The target was an archaeal DUF6516 family protein: MADESDVVKEQTTYKDGMVRSITMRPTESDTYPCGWKYRLHFGDTNGNTILRYDNSHELEKGHERHTTDGVEIIDFPGMMVLHDRFLREVDEWWEQNE

The starting binder was a nanobody, numbered here sequentially along its chain: EVQLVESGGGLVQAGGSLRLSCAASGFTVSEFLIDWYRQAPGKQRVVVASIFGSGLKFYSNSVKGRFTISRDNAKNTVYLQMNSLKPEDTAVYYCAARDLRSRYPLVAYWGQGTQVTVSS

In silico complex, binder last:
Amino acid sequence: MADESDVVKEQTTYKDGMVRSITMRPTESDTYPCGWKYRLHFGDTNGNTILRYDNSHELEKGHERHTTDGVEIIDFPGMMVLHDRFLREVDEWWEQNE
Amino acid sequence: EVQLVESGGGLVQAGGSLRLSCAASGFTVSEFLIDWYRQAPGKQRVVVASIFGSGLKFYSNSVKGRFTISRDNAKNTVYLQMNSLKPEDTAVYYCAARDLRSRYPLVAYWGQGTQVTVSS
């Protein structure tokens, strides 16, 4: 009998070595007022961040969007919305960088 | 061959319940992100519920507390239990499967849809 998990933790390594990883954990911790601890990451072959959404410092910094241009603080749109937004933005990156 | 076949749609009075099924073949449902979408007449197709391989579930605000997504791995089938139905829930309901491991995780396999009609 395997443990049921209410955590999404998925990683894809592309043939060219680029990485997409998704961690989403529901939490009751006061450290994460939105009710989730998450990290949505897409990185190049050298391990550099192309796109990352995370809330590791939610109380101090809120919800962060990291790109090669810097860091943007965003309003949290809900975990399902953010998950799909991340996937769309990664898809858009592939379309631009075929 | 990958296939998704929805069933369980029909006509129901407001306040009633229906259970939709999405039977999958050609892949293992627990390895995919399975979404239920709906498309009301004249509207865009929108997601209402999702289940990840881990079992983690998501619901749109419009259905949260009324709909329940579940999965039976032995039958390779995903369900949508729809309670407290409203006329606004009238739509064609589709299941979709996305392989989050793929290079193109937004590309989905789609079922044919099943009509749900909620009369007042």
């Amino acid at each position: 009998m395997a443990d049921e998990s209410d955590v999404v933790k998925e990683q894809t390594t592309y043939k060219d070595g680029m990485v997409r990883s998704i961690t989403m954990r529901p939490t009751e911790s006061d450290t994460y007022p939105c009710g989730w601890k998450y990290r949505l990451h897409f990185g190049d072959t050298n391990g550099n961040t192309i796109l990352r959404y995370d809330n590791s410092h939610e109380l101090e910094k809120g919800h962060e969007r990291h790109t090669t241009d810097g860091v943007e603080i965003i309003d949290f749109p809900g975990m399902m919305v953010l998950h799909d937004r991340f996937l769309r933005e990664v898809d858009e990156w592939w379309e631009q960088n075929e | 061959e990958v296939q998704l076949v929805e069933s369980g749609g029909g006509l129901v009075q407001a306040g009633g319940s229906l259970r939709l099924s999405c039977a999958a073949s050609g892949f293992t449902v627990s390895e995919f992100l399975i979404d239920w979408y709906r498309q009301a007449p004249g509207k865009q197709r929108v997601v209402v519920a999702s289940i990840f391989g881990s079992g983690l579930k998501f619901y749109s605000n419009s259905v949260k507390g009324r709909f329940t997504i579940s999965r039976d791995n032995a039958k390779n089938t995903v369900y949508l239990q729809m309670n407290s139905l409203k006329p606004e829930d009238t739509a064609v309901y589709y299941c979709a499967a996305r392989d989050l491991r793929s290079r193109y995780p937004l590309v989905a396999y789609w079922g044919q849809g099943t009509q749900v009609t909620v009369s007042s």

All structures and effects on binding described here were predicted by computer, and none was measured in a laboratory.

The first trial gave the binder glycine in place of Leu100 and tyrosine in place of Arg103, and the calculation strongly disfavored it against the template (the best design so far). Leu100 had rested on target Glu10 and hydrogen-bonded through its backbone to target Arg20, while Arg103 had lain against target Tyr14 and Trp94. The variant could not be placed reliably. Glycine may have loosened this loop, CDR3, but its effect could not be separated from the tyrosine's.

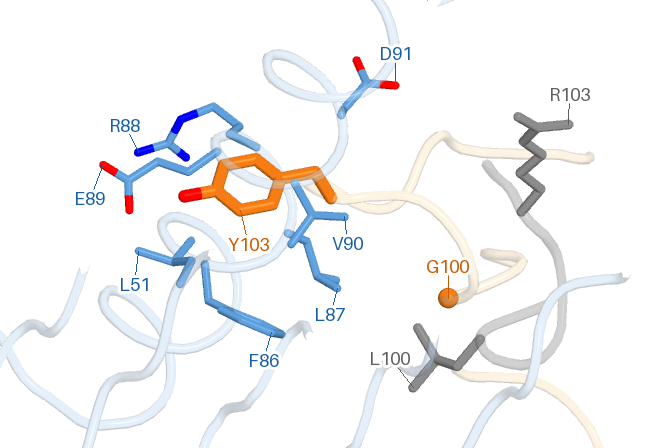
Gly100 and Tyr103 overlaid on the template's pose near target Leu87, Arg88 and Asp91, with old side chains gray, new ones orange and target residues blue. Each close-up shows one of several predicted models, with close polar atoms joined by dashes; the description keeps to bonds found in a majority of the models.

Methionine in place of Phe52, with glutamine in place of Pro105, was heavily disfavored in the second trial. In CDR2, Phe52 had nestled against target Val8, Met24 and His83, and in CDR3, Pro105 had met target Arg20 and Leu87. No dependable complex emerged, perhaps because flexible chains filled these sites less well than rings.

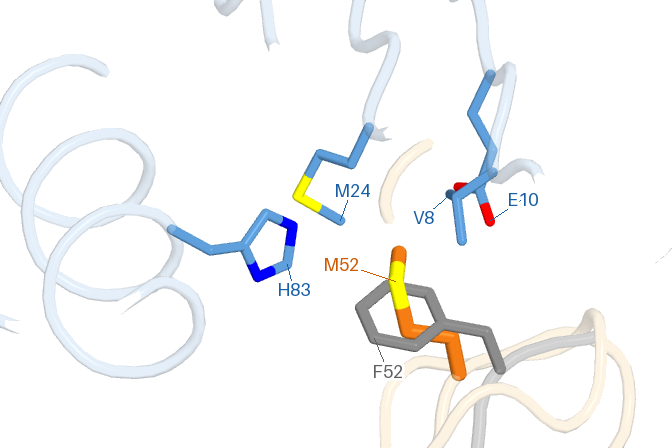
Methionine in place of binder Phe52, beside target Val8, Glu10, Met24 and His83.

The third trial, glycine in place of Leu56 and serine in place of Phe58, was neither favored nor disfavored, so the template stayed. Leu56 had covered target Asp6, Val8, Pro26 and Trp36, whereas glycine only grazed Val7 and Val8. Ser58 kept the phenylalanine's contacts with target Trp36 and Met80 but not Met79. Binder Ser54 gained a backbone hydrogen bond to target Glu10, while CDR3 lost contacts with target Arg20 and Asp91. The contacts did not explain why shedding so much packing cost so little.

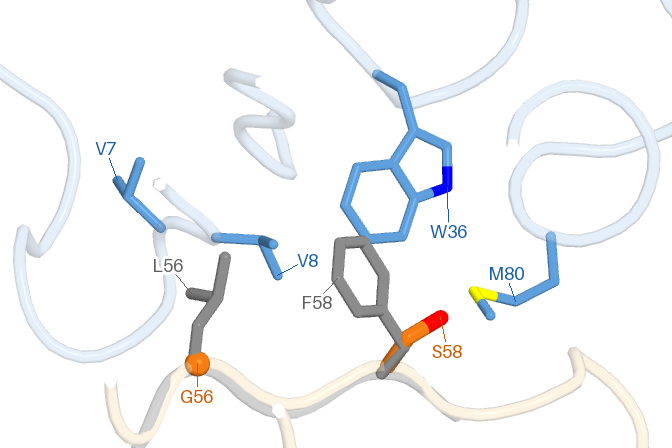
Gly56 and Ser58 near target Val7, Val8, Trp36 and Met80, with the template laid onto the new pose.

In the fourth trial, asparagine in place of Ser54 and alanine in place of Pro105 were disfavored by a wide margin. Ser54 had hydrogen-bonded to the backbone of target Val7, and Pro105 had leaned on target Arg20 and Leu87. Asparagine may have fitted poorly so near the target's main chain, though the variant's position was too uncertain to tell.

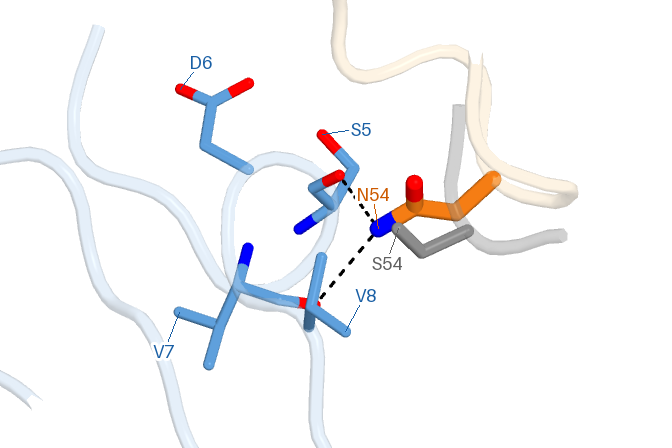
Asparagine in place of binder Ser54, alongside target Ser5 through Val8.

Glutamate in place of Ser54 and serine in place of Phe58 made up the fifth trial, which the calculation strongly disfavored. No trustworthy arrangement was found. Since Ser58 had been tolerated in the third trial, albeit with another partner, suspicion fell on the glutamate. It removed the hydroxyl facing target Val7 and probably brought negative charge toward a loop already carrying Glu4 and Asp6.

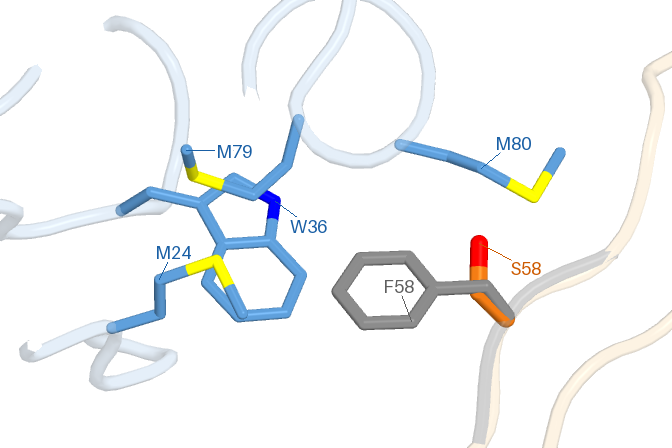
Serine in place of binder Phe58, overlaid on the template's pose by target Met24, Trp36, Met79 and Met80.

Leucine in place of Ser50 and threonine in place of Arg103 left the calculation indifferent in the sixth trial, and were not kept. Leu50 pressed on target Met80, which serine had only brushed. Thr103 retained target Tyr14, gave up Trp94 and formed a main-chain hydrogen bond with Lys15. The binder shifted, bringing its Tyr37 into a hydrogen bond with target Asp84 but its Asp35 near that same negative charge, while CDR2 lost packing on target Pro26, Trp36 and Met79. Gains and losses plausibly cancelled.

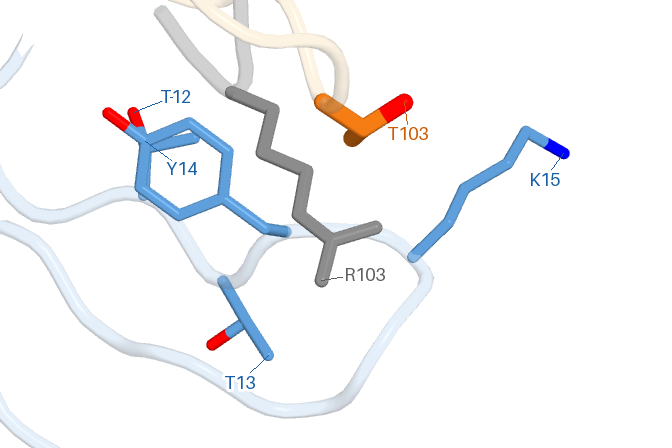
Threonine in place of binder Arg103 near target Thr12 through Lys15, with the template laid onto the new pose.

The seventh trial combined methionine in place of Ser54 with lysine in place of Arg98 and was sharply disfavored. Met54 merely skimmed target Glu4, Ser5 and Val7, without the serine's hydrogen bond. Arg98 in CDR3 had formed a salt bridge with target Asp84, but lysine found no lasting partner, and binder Leu106 lost touch with target Asp91. The bridge may have needed arginine's reach and broad guanidinium group as well as its charge.

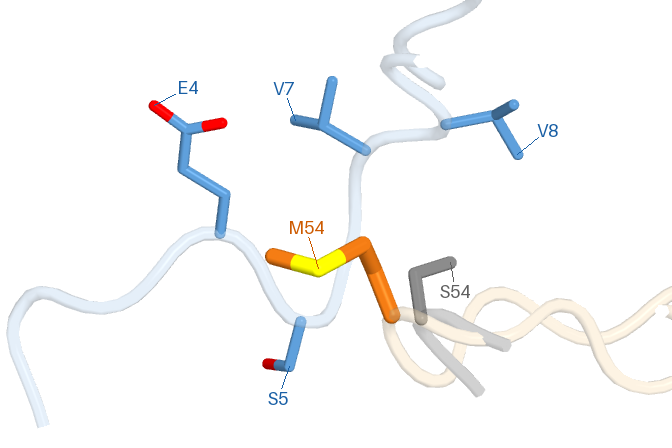
Methionine in place of binder Ser54, with target Glu4, Ser5, Val7 and Val8.

With isoleucine in place of Phe52 and methionine in place of Phe58, the eighth trial was strongly disfavored. Ile52 reached target Val8 but no longer Met24 or His83, and Met58 exchanged target Trp36 for Met24. CDR3 gained contacts with target Leu87, Trp94 and Glu98 while losing some with Arg20. The shrunken footprint at position 52 was a plausible cause, although neither mutation was tested alone.

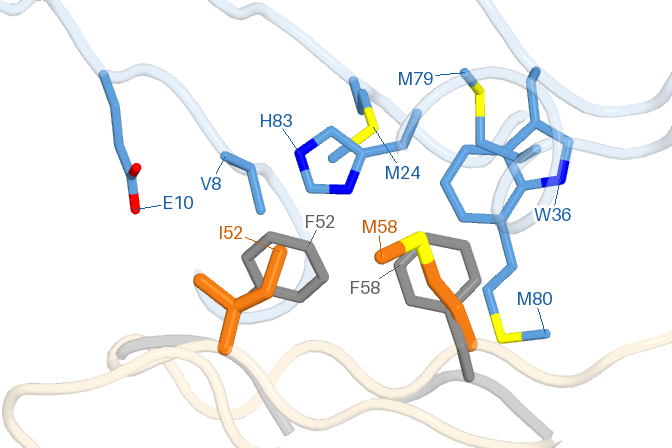
Binder Ile52 and Met58 among target Val8, Met24, Trp36, Met79, Met80 and His83.

The ninth trial put isoleucine in place of Leu56 and histidine in place of Leu100, a pair the calculation greatly disfavored. The leucines had lain on the target's Val8 and Trp36 patch and on its Glu10, respectively. Branching nearer the backbone at 56 or a polar ring at 100 could have spoiled the fit, but there was no reliable structure to distinguish them.

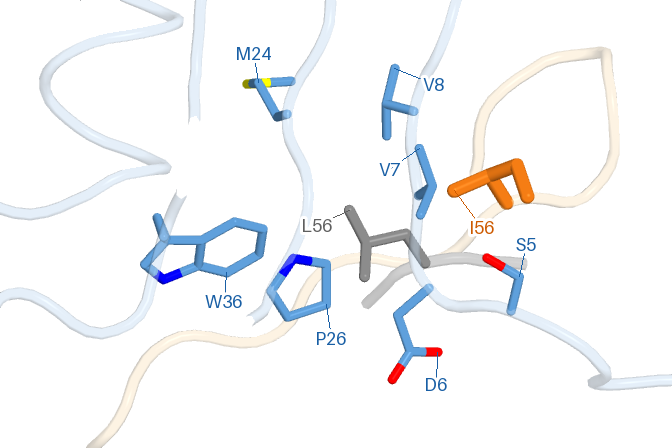
Isoleucine in place of binder Leu56, near target Asp6, Val8, Pro26 and Trp36.

Phenylalanine in place of Pro105 and tyrosine in place of Val107 were heavily disfavored in the tenth trial. Pro105 had sat against target Arg20 and Leu87, while Val107 had made no persistent contact. The variant found no convincing position, possibly because the aromatic rings crowded the interface or reshaped CDR3.

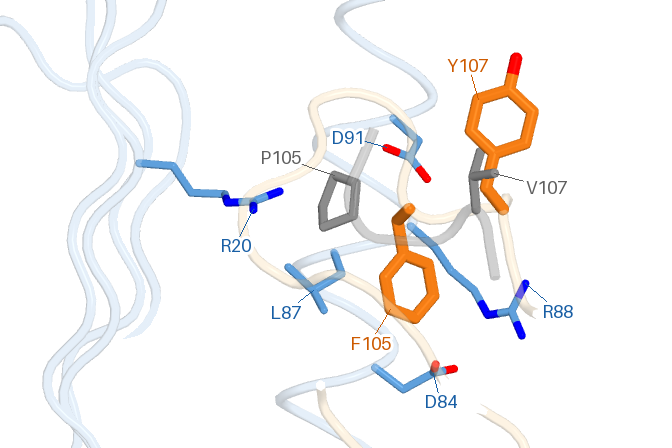
Binder Phe105 and Tyr107, with target Arg20, Asp84, Leu87, Arg88 and Asp91.

In the eleventh trial, alanine in place of Pro105 and methionine in place of Leu106 were favored by the calculation, and the variant became the template. Ala105 stayed on target Leu87, and Met106 added target Asp84 to the leucine's contacts with Leu87, Arg88 and Asp91. Both new residues hydrogen-bonded through their backbones to Asp91. Binder Tyr104 also settled against target Asp91 and Trp94 and hydrogen-bonded to Glu98.

Proline lacks a backbone NH, so its removal probably supplied a donor for the target's carboxylate. Yet Ala105 had also been in the disfavored fourth trial, so the credit belonged to the pair.

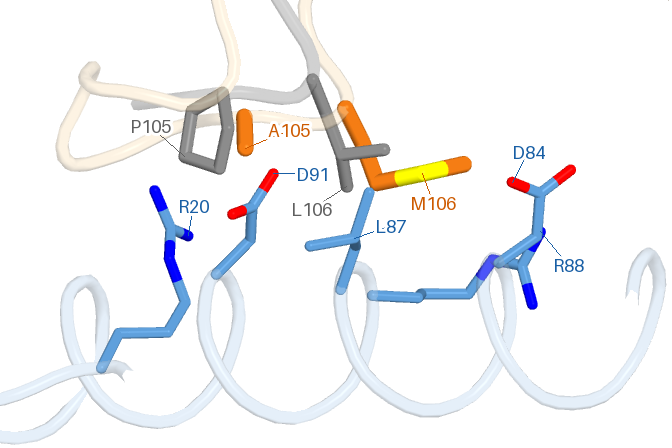
Binder Ala105 and Met106, with target Arg20, Asp84, Leu87, Arg88 and Asp91.

The twelfth trial, tryptophan in place of Leu56 and aspartate in place of Ala105, was strongly disfavored against this new template. There, Leu56 had shared a main-chain hydrogen bond with target Ser5 and touched Asp6, Val8, Met24, Pro26 and Trp36. The variant's placement was unresolved. Tryptophan may have been too bulky, and aspartate would be expected to repel target Asp91.

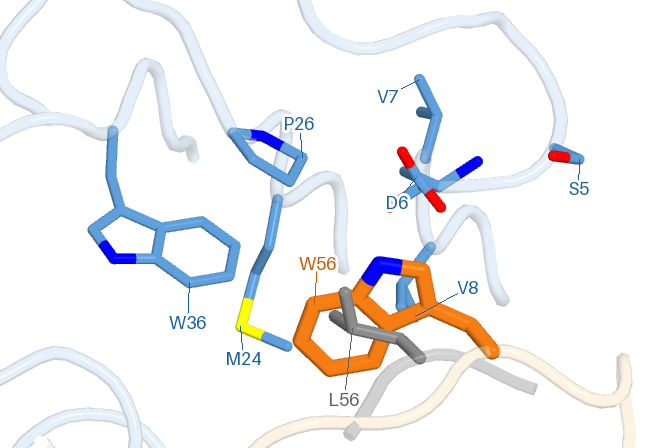
Tryptophan in place of binder Leu56, near target Ser5, Val8, Met24, Pro26 and Trp36.

Valine in place of Phe58 and isoleucine in place of Met106 were disfavored by a large margin in the thirteenth trial. Phe58 had spanned target Met24, Trp36, Met79 and Met80, and Met106 had stretched along the target helix from Asp84 to Asp91. Both replacements were shorter and branched next to the backbone, which might have limited their reach, but no credible complex was available to check.

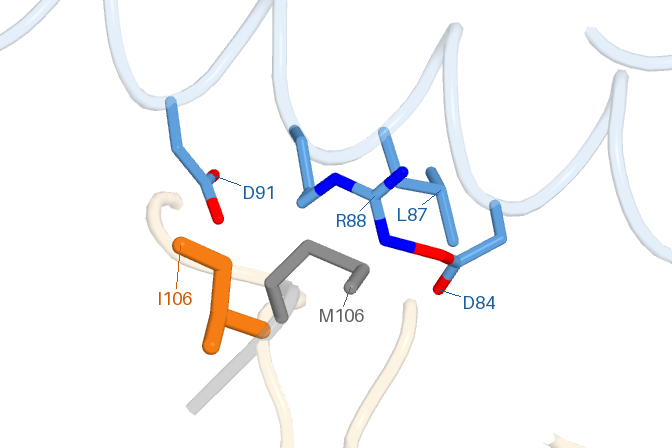
Isoleucine in place of binder Met106, beside target Asp84, Leu87, Arg88 and Asp91.

The fourteenth trial introduced asparagine in place of Ile51 and isoleucine in place of Arg103, and was sharply disfavored. Ile103 still met target Tyr14 and Trp94 but lacked the arginine's backbone hydrogen bond to Trp94 and salt bridge with Glu98. Asn51 lost only a glancing contact with target Glu4, yet the hydrogen bonds from binder Ser54 and Leu56 to the target backbone also vanished. Ile51 may therefore have braced CDR2 from within.

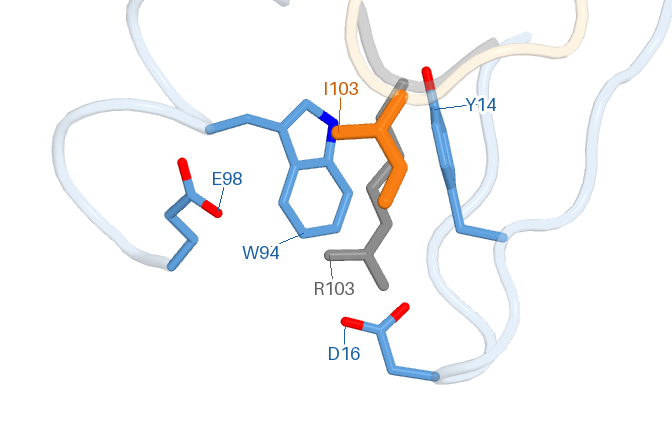
Isoleucine in place of binder Arg103, with target Tyr14, Asp16, Trp94 and Glu98.

Histidine in place of Gly55, with phenylalanine in place of Arg103, was greatly disfavored in the fifteenth trial. Gly55 had lightly touched target Glu4 and Ser5, and any side chain there might have strained the CDR2 turn. Phenylalanine could not reproduce the arginine's pairing with target Glu98. With the complex poorly defined, the cause remained open.

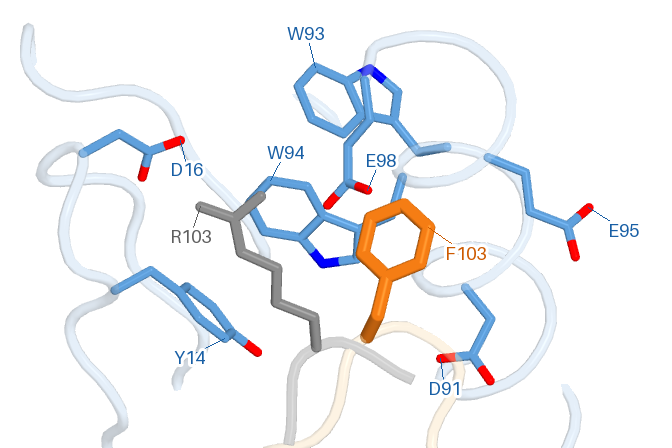
Phenylalanine in place of binder Arg103, overlaid on the template's pose near target Tyr14, Trp94 and Glu98.

The sixteenth trial combined methionine in place of Ile34 with leucine in place of Phe58; the calculation favored it, and both mutations were kept. Position 34, in CDR1, made no stable target contact before or after. Leu58 held target Trp36, Met79 and Met80 but released Met24. Binder Leu100 gained packing on target Leu87, while binder Arg103 lost its salt bridge with target Glu98, suggesting that the bridge was dispensable. The contacts did not clearly account for the gain, which may have involved repacking inside the nanobody.

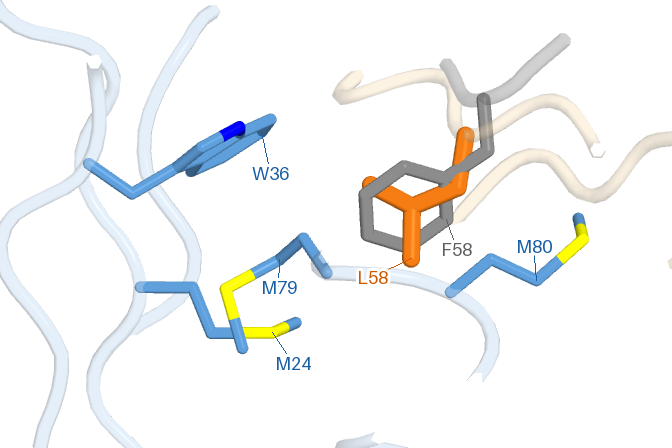
Leucine in place of binder Phe58, beside target Met24, Trp36, Met79 and Met80.

This variant, carrying Met34, Leu58, Ala105 and Met106, was the best overall, strongly favored over the start and with a confidently predicted interface: EVQLVESGGGLVQAGGSLRLSCAASGFTVSEFLMDWYRQAPGKQRVVVASIFGSGLKLYSNSVKGRFTISRDNAKNTVYLQMNSLKPEDTAVYYCAARDLRSRYAMVAYWGQGTQVTVSS

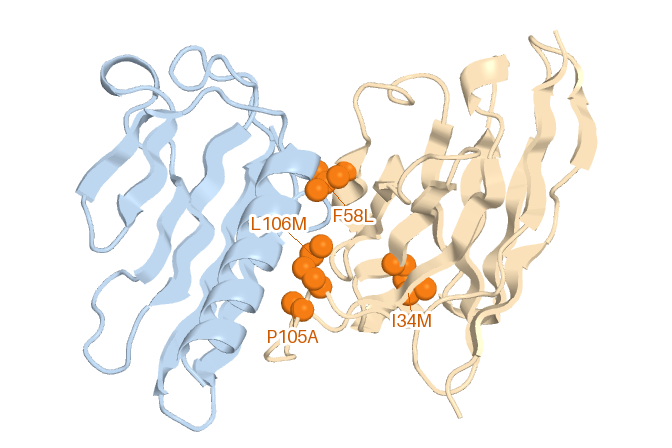
The whole final complex, with the target pale blue, the binder pale orange and side chains differing from the start as orange spheres.

Against this target, the predictions favored a binder that engaged through both CDR2 and CDR3, although paired mutations left each single preference an inference. In CDR2 they favored an aromatic ring at 52 against target Val8, Met24 and His83, a small hydroxyl at 54 for the backbone of target Val7, and leucines at 56 and 58 around target Trp36. Ile51 and Gly55 were best left alone, and framework Val47 added packing on target Met80.

In CDR3 they favored arginine at 98 for target Asp84, backbone hydrogen bonds from Leu100 and Ser102 to target Arg20, and Arg103 and Tyr104 against target Trp94, with the tyrosine also reaching Glu98. A small residue with a free NH at 105, followed by a long, flexible hydrophobic one at 106, let the loop cover target Leu87 and hydrogen-bond to Asp91.

The predictions argued against designs with larger residues at 54, nonaromatic ones at 52, lysine at 98, glycine or histidine at 100, or bulky or acidic groups at 105. Changes at 56, 58 and 103 were tolerated only in certain combinations.